The target was a nitrate/nitrite response regulator protein from Micrococcales, possibly only one domain of it, and the binder was an antibody Fv with a heavy chain (HC) and a light chain (LC). Every structure and every binding effect described here was computed; nothing was measured.

Target sequence: MRAVAGGDAVLAPRVARFVVAHVASSRVGEETVGARHALAQLTDRERDIAGLVAEGLSNADIAQRVYVSEATVKTHLGRVMTKLGLANRVQVALLVERAR

Starting design: VH: EVQLQESGPSLVKPSQTLSLTCSVTGDSITNRPWSWIRKFPGNKLEYMGYITGGGSTNYHPSLKSRISITRDTSKNQHYLQLSSVTTEDTATYYCANQSLDYWGEGTLVTVSA VL: DIVLTQSPATLSVTPGDSVSLSCRASQSDDPPVHWYQQKSHESPRLLIKYVIQLMSGIPSRFSGSGSGTDFTLSINSVETEDFGMYFCQQDDGDLYTFGGGTKLEIK

Co-folded model of the target and the binder:
Amino acid sequence: MRAVAGGDAVLAPRVARFVVAHVASSRVGEETVGARHALAQLTDRERDIAGLVAEGLSNADIAQRVYVSEATVKTHLGRVMTKLGLANRVQVALLVERAR
Amino acid sequence: EVQLQESGPSLVKPSQTLSLTCSVTGDSITNRPWSWIRKFPGNKLEYMGYITGGGSTNYHPSLKSRISITRDTSKNQHYLQLSSVTTEDTATYYCANQSLDYWGEGTLVTVSA
Amino acid sequence: DIVLTQSPATLSVTPGDSVSLSCRASQSDDPPVHWYQQKSHESPRLLIKYVIQLMSGIPSRFSGSGSGTDFTLSINSVETEDFGMYFCQQDDGDLYTFGGGTKLEIK
């Protein structure tokens, strides 16, 4: 739908704001449900590590917290990213926060 | 509070399939992974496997050819099937969440002719 | 593949004694150990997660330690309610292995 040039700018902006607000609200709800469904694919170990990533811990800090080697943390985080179709740890953190 | 309860036959004949139900209340089985564990006479525990909230499974390698864990999300139940049982499968069977901080009461299954 | 050896198999103590229960892993791949208590006619109860993390509601007289292949559950001043079976469990991130258990009994 295109706004008509010069004719209805006041009405088009009001309608646009309403549509954007409604779509954004609906998308937030769907994104939260989708994030929770995605996290449900993880084992509890993978979920623990993803949660610690979302808290901002480094792999070394996570390794100390869950009493494993840093290499093991990297392995589990790699499985998390593969299962969730995510490219990096920032995306993991964002998904975890979206599921909150 | 999450509660789990096992149910099923207490006696199974050798070569048959052992089938148990875990009924979960207080949480949806789609939210987290759930486990089956058994305790043999003599107090040995064996972790049998799990099913994730998304339905993916993994099984102990020694059981992989005989075990199946499935679910019915509308009933909030998950199921254990163990085929070709022998008397060595006599045990108390537990369901639990994967973190093992919520356990069912356990059900004794005896495999006997 | 991992075998967890718990010792002793039975530990007889008087209430008030302090005790240590041993769990040794056959491999040094640094998987964390968790500890469980099982009293007669009850389901197992998680006491300690990730070697040292005391679960909520567990008395502070329980503690865990260890690294590598050697892990210990300590009970400072055993109480009568503490008698029962204790299991260690190795968490390799996917499937688990349990130790054979230590029976803590009064005497």

Numbering ran sequentially along each chain, not by an antibody scheme. In the modelled starting pose, HC covered the target stretch from A40 to R47. The backbones of HC G53 and G54 hydrogen-bonded with the backbone of A40, HC P33 and Y50 rested against T43, and HC Q98 and S99 held D44. LC sat on R45, D48 and the segment from R65 to S69. There LC D91 formed a salt bridge with R45, LC Y50 bonded to D48, and the side chain of LC D30 bonded to the backbone of S69. This design was the first incumbent.

The first mutant carried two substitutions: G to D at position 53 of HC (CDR-H2) and D to M at position 30 of LC (CDR-L1). Flag on the pair: possible affinity loss, as predicted. HC G53 had paired backbone to backbone with A40; D53 instead touched A40 and formed a salt bridge with R47. LC M30 gave up V68 and S69, keeping only a bond from its own backbone to T72. HC N31 and S99 also lost backbone bonds to R47 and D44. The new salt bridge presumably did not repay these losses. The starting design remained the incumbent.

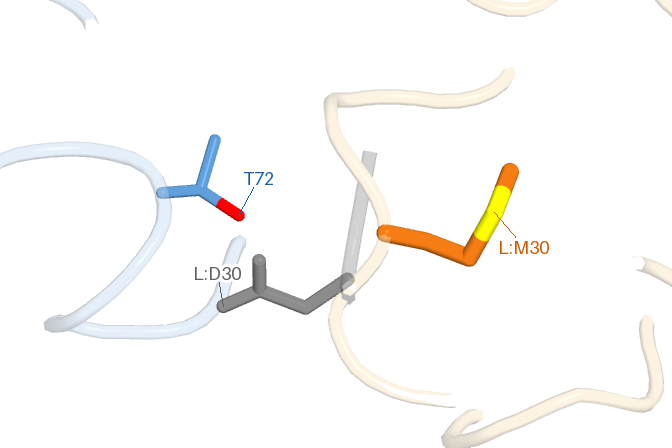
LC D to M at position 30, with the old binder laid onto the new pose: old side chain gray, new one orange, target residue T72 blue. Only one of the repeated predictions is pictured each time, with dashes for its possible hydrogen bonds; the text goes by what most predictions agree on, which may be fewer bonds.

The next mutant combined P to H at position 33 of HC (CDR-H1), Q to R at position 98 of HC (CDR-H3) and D to S at position 30 of LC. Predicted binding change: a large decrease. In the incumbent, HC P33 and Q98 both lay against T43 and D44, Q98 also bonded to the backbone of D44, and LC D30 held S69. The model settled on no reliable pose for the mutant, so there were no new contacts to compare. With three substitutions together, none could be blamed. The incumbent stayed.

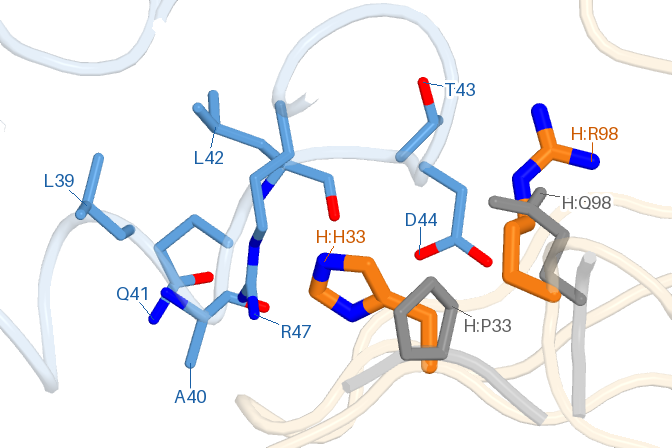
HC P to H at position 33 and Q to R at position 98, the variant laid onto the earlier design's pose, near T43, D44 and R47.

Two HC substitutions followed: G to D at position 54 (CDR-H2) and Q to D at position 98. Together, when compared with the incumbent, they were predicted to produce much looser binding. G54 had shared a backbone bond with A40, and Q98 had contacted T43 and D44. Again no trustworthy pose emerged. One plausible factor was charge, since D98 would bring a second acid towards the acidic D44, but the trial did not separate the two changes. The incumbent was kept.

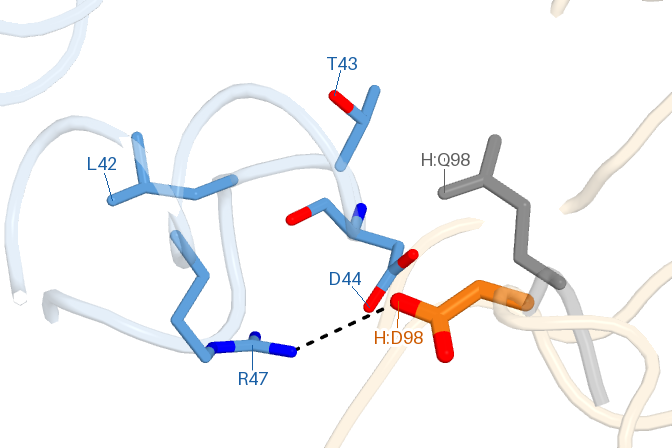
HC Q to D at position 98, with target residues L42, T43, D44 and R47.

Next came N to Y at position 31 of HC (CDR-H1) with Y to Q at position 96 of LC (CDR-L3). Flag on the pair: possible affinity gain, as predicted. N31 had offered only a backbone bond to R47. Y31 kept that bond and laid its side chain against R36 and H37, where an aromatic ring plausibly suits both neighbours. HC T30 now bonded to H37, HC R32 formed a salt bridge with D44, and the backbone of Q98 bonded to D44. LC position 96 touched nothing steadily before or after, though its share was not tested alone. This mutant became the incumbent.

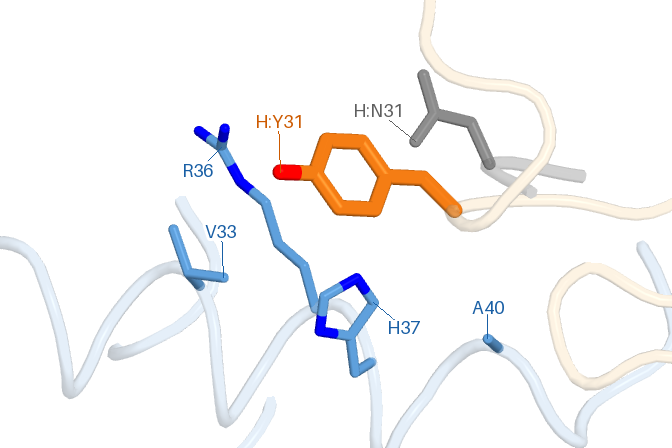
HC N to Y at position 31, with target residues V33, R36, H37 and A40.

On that background, the substitutions were R to D at position 32 of HC and Y to W at position 50 of LC (CDR-L2). Predicted binding change: decrease. R32 had paired with D44; D32 reversed the charge and paired with R47 instead. LC Y50 had bonded to D48 and rested on V66; W50 kept V66 and added R45 but lost D48, perhaps because tryptophan has no hydroxyl. The HC T30 bond to H37 and the LC K49 salt bridge with D48 also vanished. The incumbent held.

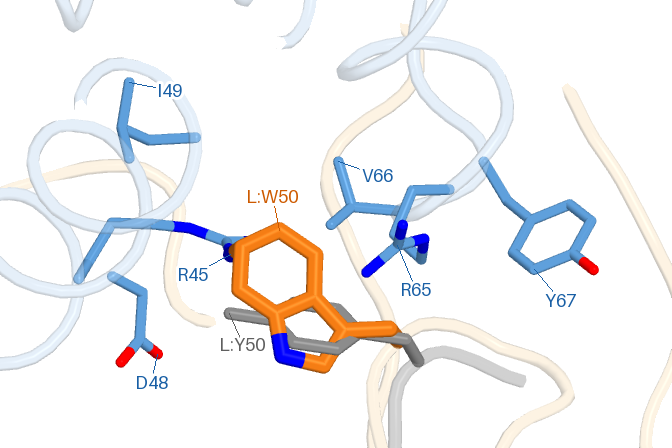
LC Y to W at position 50, with target residues R45, D48, R65 and V66 among those drawn.

The next pair was Y to W at position 31 of HC and D to L at position 30 of LC. In the binder, when compared with the incumbent, they were predicted to produce looser binding. W31 kept R36 and the backbone bond to R47 but let go of H37. The HC T30 bond to H37 and the HC R32 salt bridge with D44 went too. LC L30 only grazed Y67 and V68, having lost the bond to S69; a leucine side chain cannot hydrogen-bond, which probably contributed. The incumbent was unchanged.

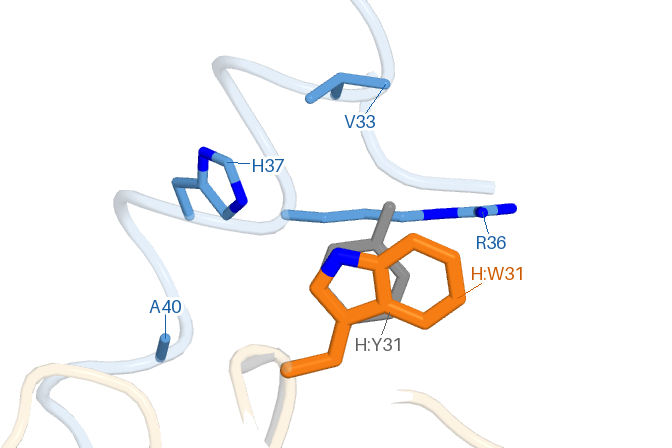
HC Y to W at position 31, with target residues V33, R36, H37 and A40.

Position 31 of HC was then changed from Y to R, alongside V to I at position 51 of LC (CDR-L2). Flag on the pair: possible affinity loss, as predicted. R31 kept only its backbone bond to R47, and the contacts with R36 and H37 disappeared. Placing a positive side chain near R36 was probably unfavorable. The HC T30, R32 and Q98 bonds to H37 and D44 were lost as well. LC I51 still rested on Y67, as V51 had. The incumbent stayed.

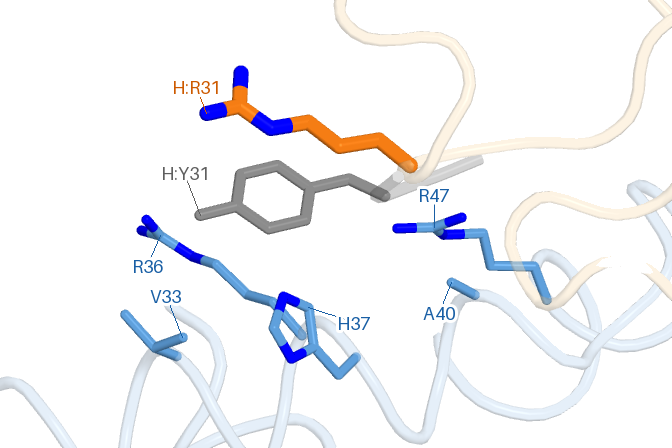
HC Y to R at position 31, with target residues V33, R36, H37, A40 and R47.

Another mutant paired Y to H at position 31 of HC with D to E at position 30 of LC. Predicted binding change: decrease. H31 retained the backbone bond to R47 but no side-chain contact with R36 or H37, and HC T30 lost H37. LC E30, by contrast, kept the bond to the backbone of S69, added one to its side chain, and touched V68. These extra light-chain contacts apparently did not make up for the thinner heavy-chain edge. The incumbent was retained.

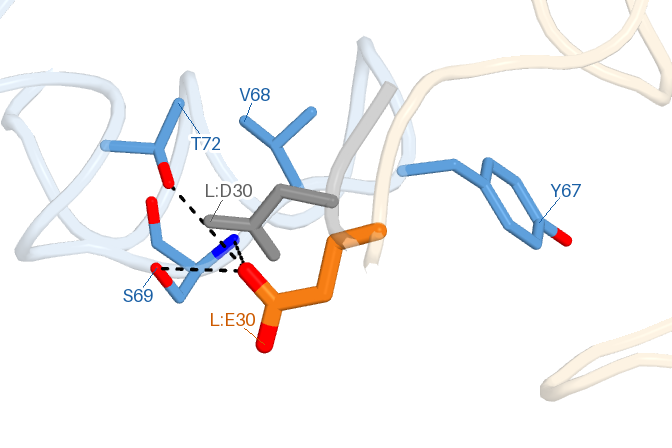
LC D to E at position 30, with target residues Y67, V68, S69 and T72.

The following substitutions were T to R at position 30 of HC (CDR-H1) and D to S at position 30 of LC. Together, when compared with the incumbent, they were predicted to produce looser binding. HC T30 had bonded to H37; R30 made only glancing contact with H37 and A40. LC S30 held nothing steadily, perhaps because serine is shorter than aspartate and uncharged. The LC K49 salt bridge with D48 was also missing. The incumbent did not change.

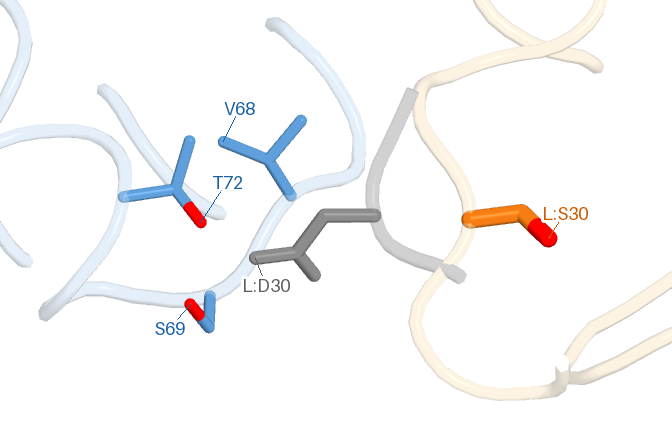
LC D to S at position 30, with target residues V68, S69 and T72.

Then G to W at position 54 of HC was combined with P to V at position 31 of LC (CDR-L1). Flag on the pair: possible affinity gain, as predicted. G54 had contributed a backbone bond with A40. W54 gave that up, but its side chain bonded to the backbone of H37 and covered A40 and Q41. The larger aromatic surface probably helped. LC P31 had only brushed R45, and V31 made no steady contact, while LC D30 regained its contact with S69. This mutant became the incumbent.

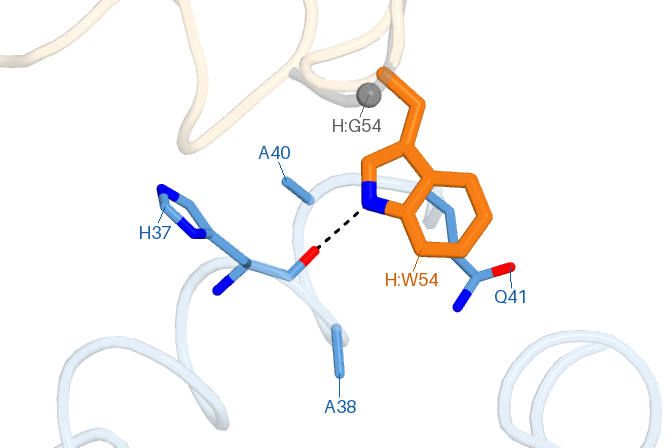
HC G to W at position 54, with target residues H37, A38, A40 and Q41.

Three substitutions came next: Q to N at position 98 of HC, D to K at position 101 of HC (CDR-H3) and M to L at position 55 of LC (CDR-L2). Predicted binding change: increase. N98 kept both of Q98's hydrogen bonds to D44, one from its backbone and one from its side chain, but dropped T43. Neither K101 nor L55 touched the target steadily, nor had the residues they replaced. The salt bridges from HC R32 to D44 and LC K49 to D48 were lost, so the contacts did not explain the gain. This mutant became the incumbent.

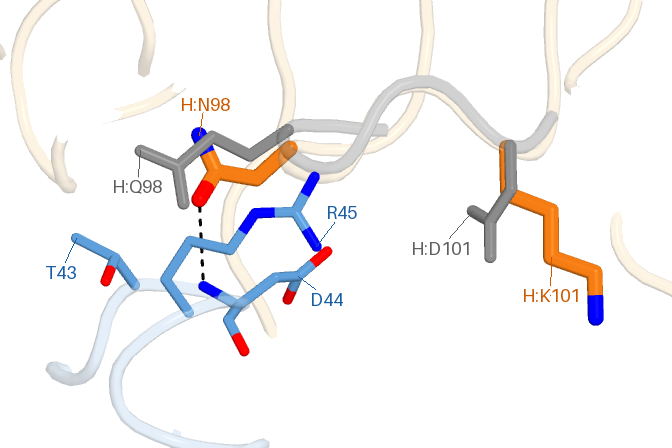
HC Q to N at position 98 and D to K at position 101, with target residues T43, D44 and R45.

Two HC positions were then returned to their original residues: Y to N at 31 and W to G at 54. In the binder, when compared with the incumbent, this was predicted to produce looser binding. N31 kept the backbone bond to R47 but lost R36 and H37. G54 merely skimmed A40, without W54's hold on H37 and Q41, and HC T30 lost H37. Removing two large aromatic side chains at once probably bared this edge of the target, though the shares of the two could not be divided. The incumbent stood.

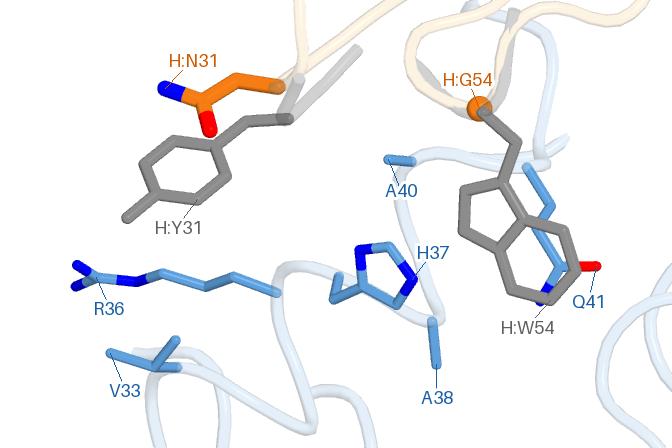
HC Y to N at position 31 and W to G at position 54, with target residues R36, H37, A40 and Q41 among those drawn.

The next mutant carried Y to V at position 31 of HC and Y to P at position 50 of LC. Flag on the pair: possible large affinity loss, as predicted. In the incumbent, HC Y31 covered R36 and H37, while LC Y50 bonded to R45 and D48 and rested on V66. No dependable pose was obtained for the mutant. Neither valine nor proline has a side chain that can hydrogen-bond or an aromatic ring, which may have mattered at both sites. The incumbent was kept.

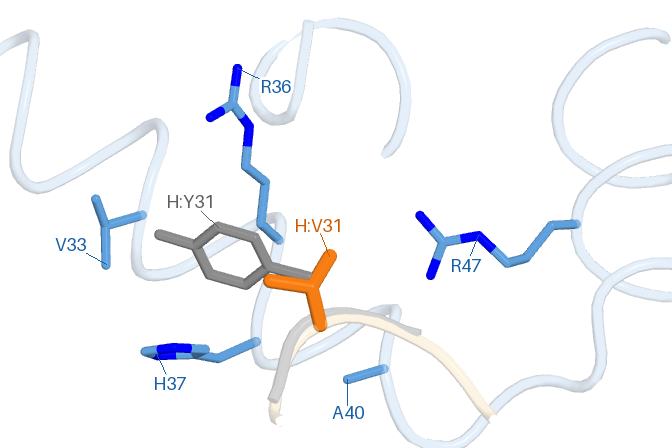
HC Y to V at position 31, the variant laid onto the earlier design's pose, near R36, H37 and R47.

Three changes followed: Y to H at position 31 of HC, Y to V at position 50 of HC (CDR-H2) and H to M at position 34 of LC (CDR-L1). Predicted binding change: a large decrease. H31 kept only its backbone bond to R47, and V50 lost T43. LC H34 had bonded to R45; M34 did not touch it, plausibly because methionine is a poor hydrogen-bonding residue. The LC D91 salt bridge with R45 broke as well. New contacts from HC W54 to H37 and LC P32 to R45, and a restored LC K49 salt bridge with D48, evidently did not compensate. The incumbent remained.

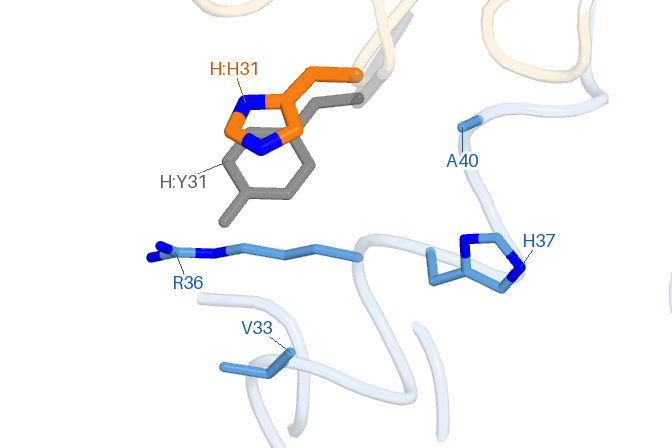
HC Y to H at position 31, with target residues V33, R36, H37 and A40.

Another HC pair was P to H at position 33 and Y to I at position 50. Together, when compared with the incumbent, they were predicted to produce much looser binding. The H33 side chain bonded to the backbones of A40 and L42, but P33's contact with T43 was gone. I50 lost T43 too, perhaps for want of tyrosine's broad ring. The G53 backbone pairing with A40 broke, and N98 exchanged its bond to the backbone of D44 for one to the D44 side chain. The new polar bonds seemingly came at too high a price. The incumbent was unchanged.

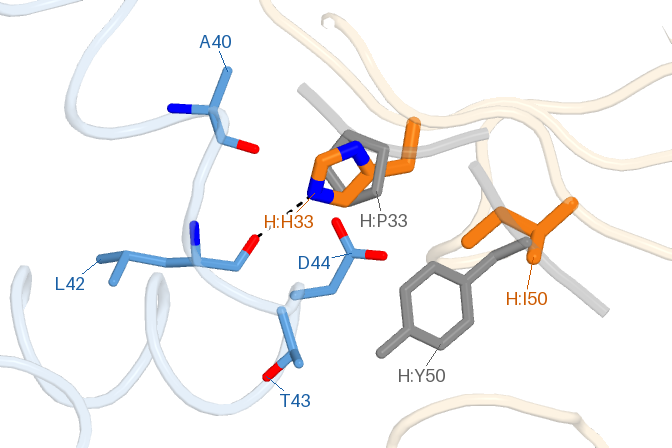
HC P to H at position 33 and Y to I at position 50, with target residues A40, L42, T43 and D44.

The best design overall was therefore the mutant that had introduced N98, K101 and L55, which also carried HC Y31 and W54 and LC Q96 and V31. It was predicted to bind far better than the starting design, with a confidently modelled interface.

Final design: VH: EVQLQESGPSLVKPSQTLSLTCSVTGDSITYRPWSWIRKFPGNKLEYMGYITGWGSTNYHPSLKSRISITRDTSKNQHYLQLSSVTTEDTATYYCANNSLKYWGEGTLVTVSA VL: DIVLTQSPATLSVTPGDSVSLSCRASQSDDVPVHWYQQKSHESPRLLIKYVIQLLSGIPSRFSGSGSGTDFTLSINSVETEDFGMYFCQQDDGDLQTFGGGTKLEIK

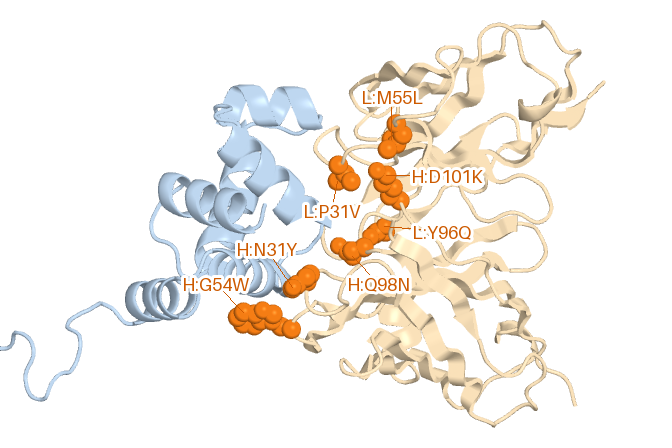
The whole final complex, target pale blue and binder pale orange, with side chains that differ from the start as orange spheres.

Taken together, the predictions favored a binder that gripped two neighbouring surfaces. On the R36 to Q41 side, they favored tyrosine at HC 31 and tryptophan at HC 54. At HC 31, mutants with W, R, H, N or V all ranked below the tyrosine incumbent, though always with a second change present. Glycine at HC 53 kept a backbone pairing with A40, and threonine at HC 30 could bond to H37.

Around T43 and D44, the predictions favored proline at HC 33 and tyrosine at HC 50, both resting on T43, and a small amide at HC 98 to hold D44. Arginine or aspartate at HC 98 appeared only in mutants predicted to be much weaker.

On the light chain, R45 and D48 called for polar, hydrogen-bonding partners: histidine at 34, tyrosine at 50 and the acid at 91. Aspartate at LC 30 suited S69, and M, S, L and E there all came in weaker combinations, although E made more local contacts. A small hydrophobic residue at LC 51 suited Y67.

What the predictions advised against was adding positive charge beside R36, trading the HC 50 or LC 50 tyrosines for aliphatic residues, and counting a new salt bridge or hydrogen bond as a gain when established contacts were lost. Because every mutant combined substitutions, these preferences remain inferences about positions, not isolated effects.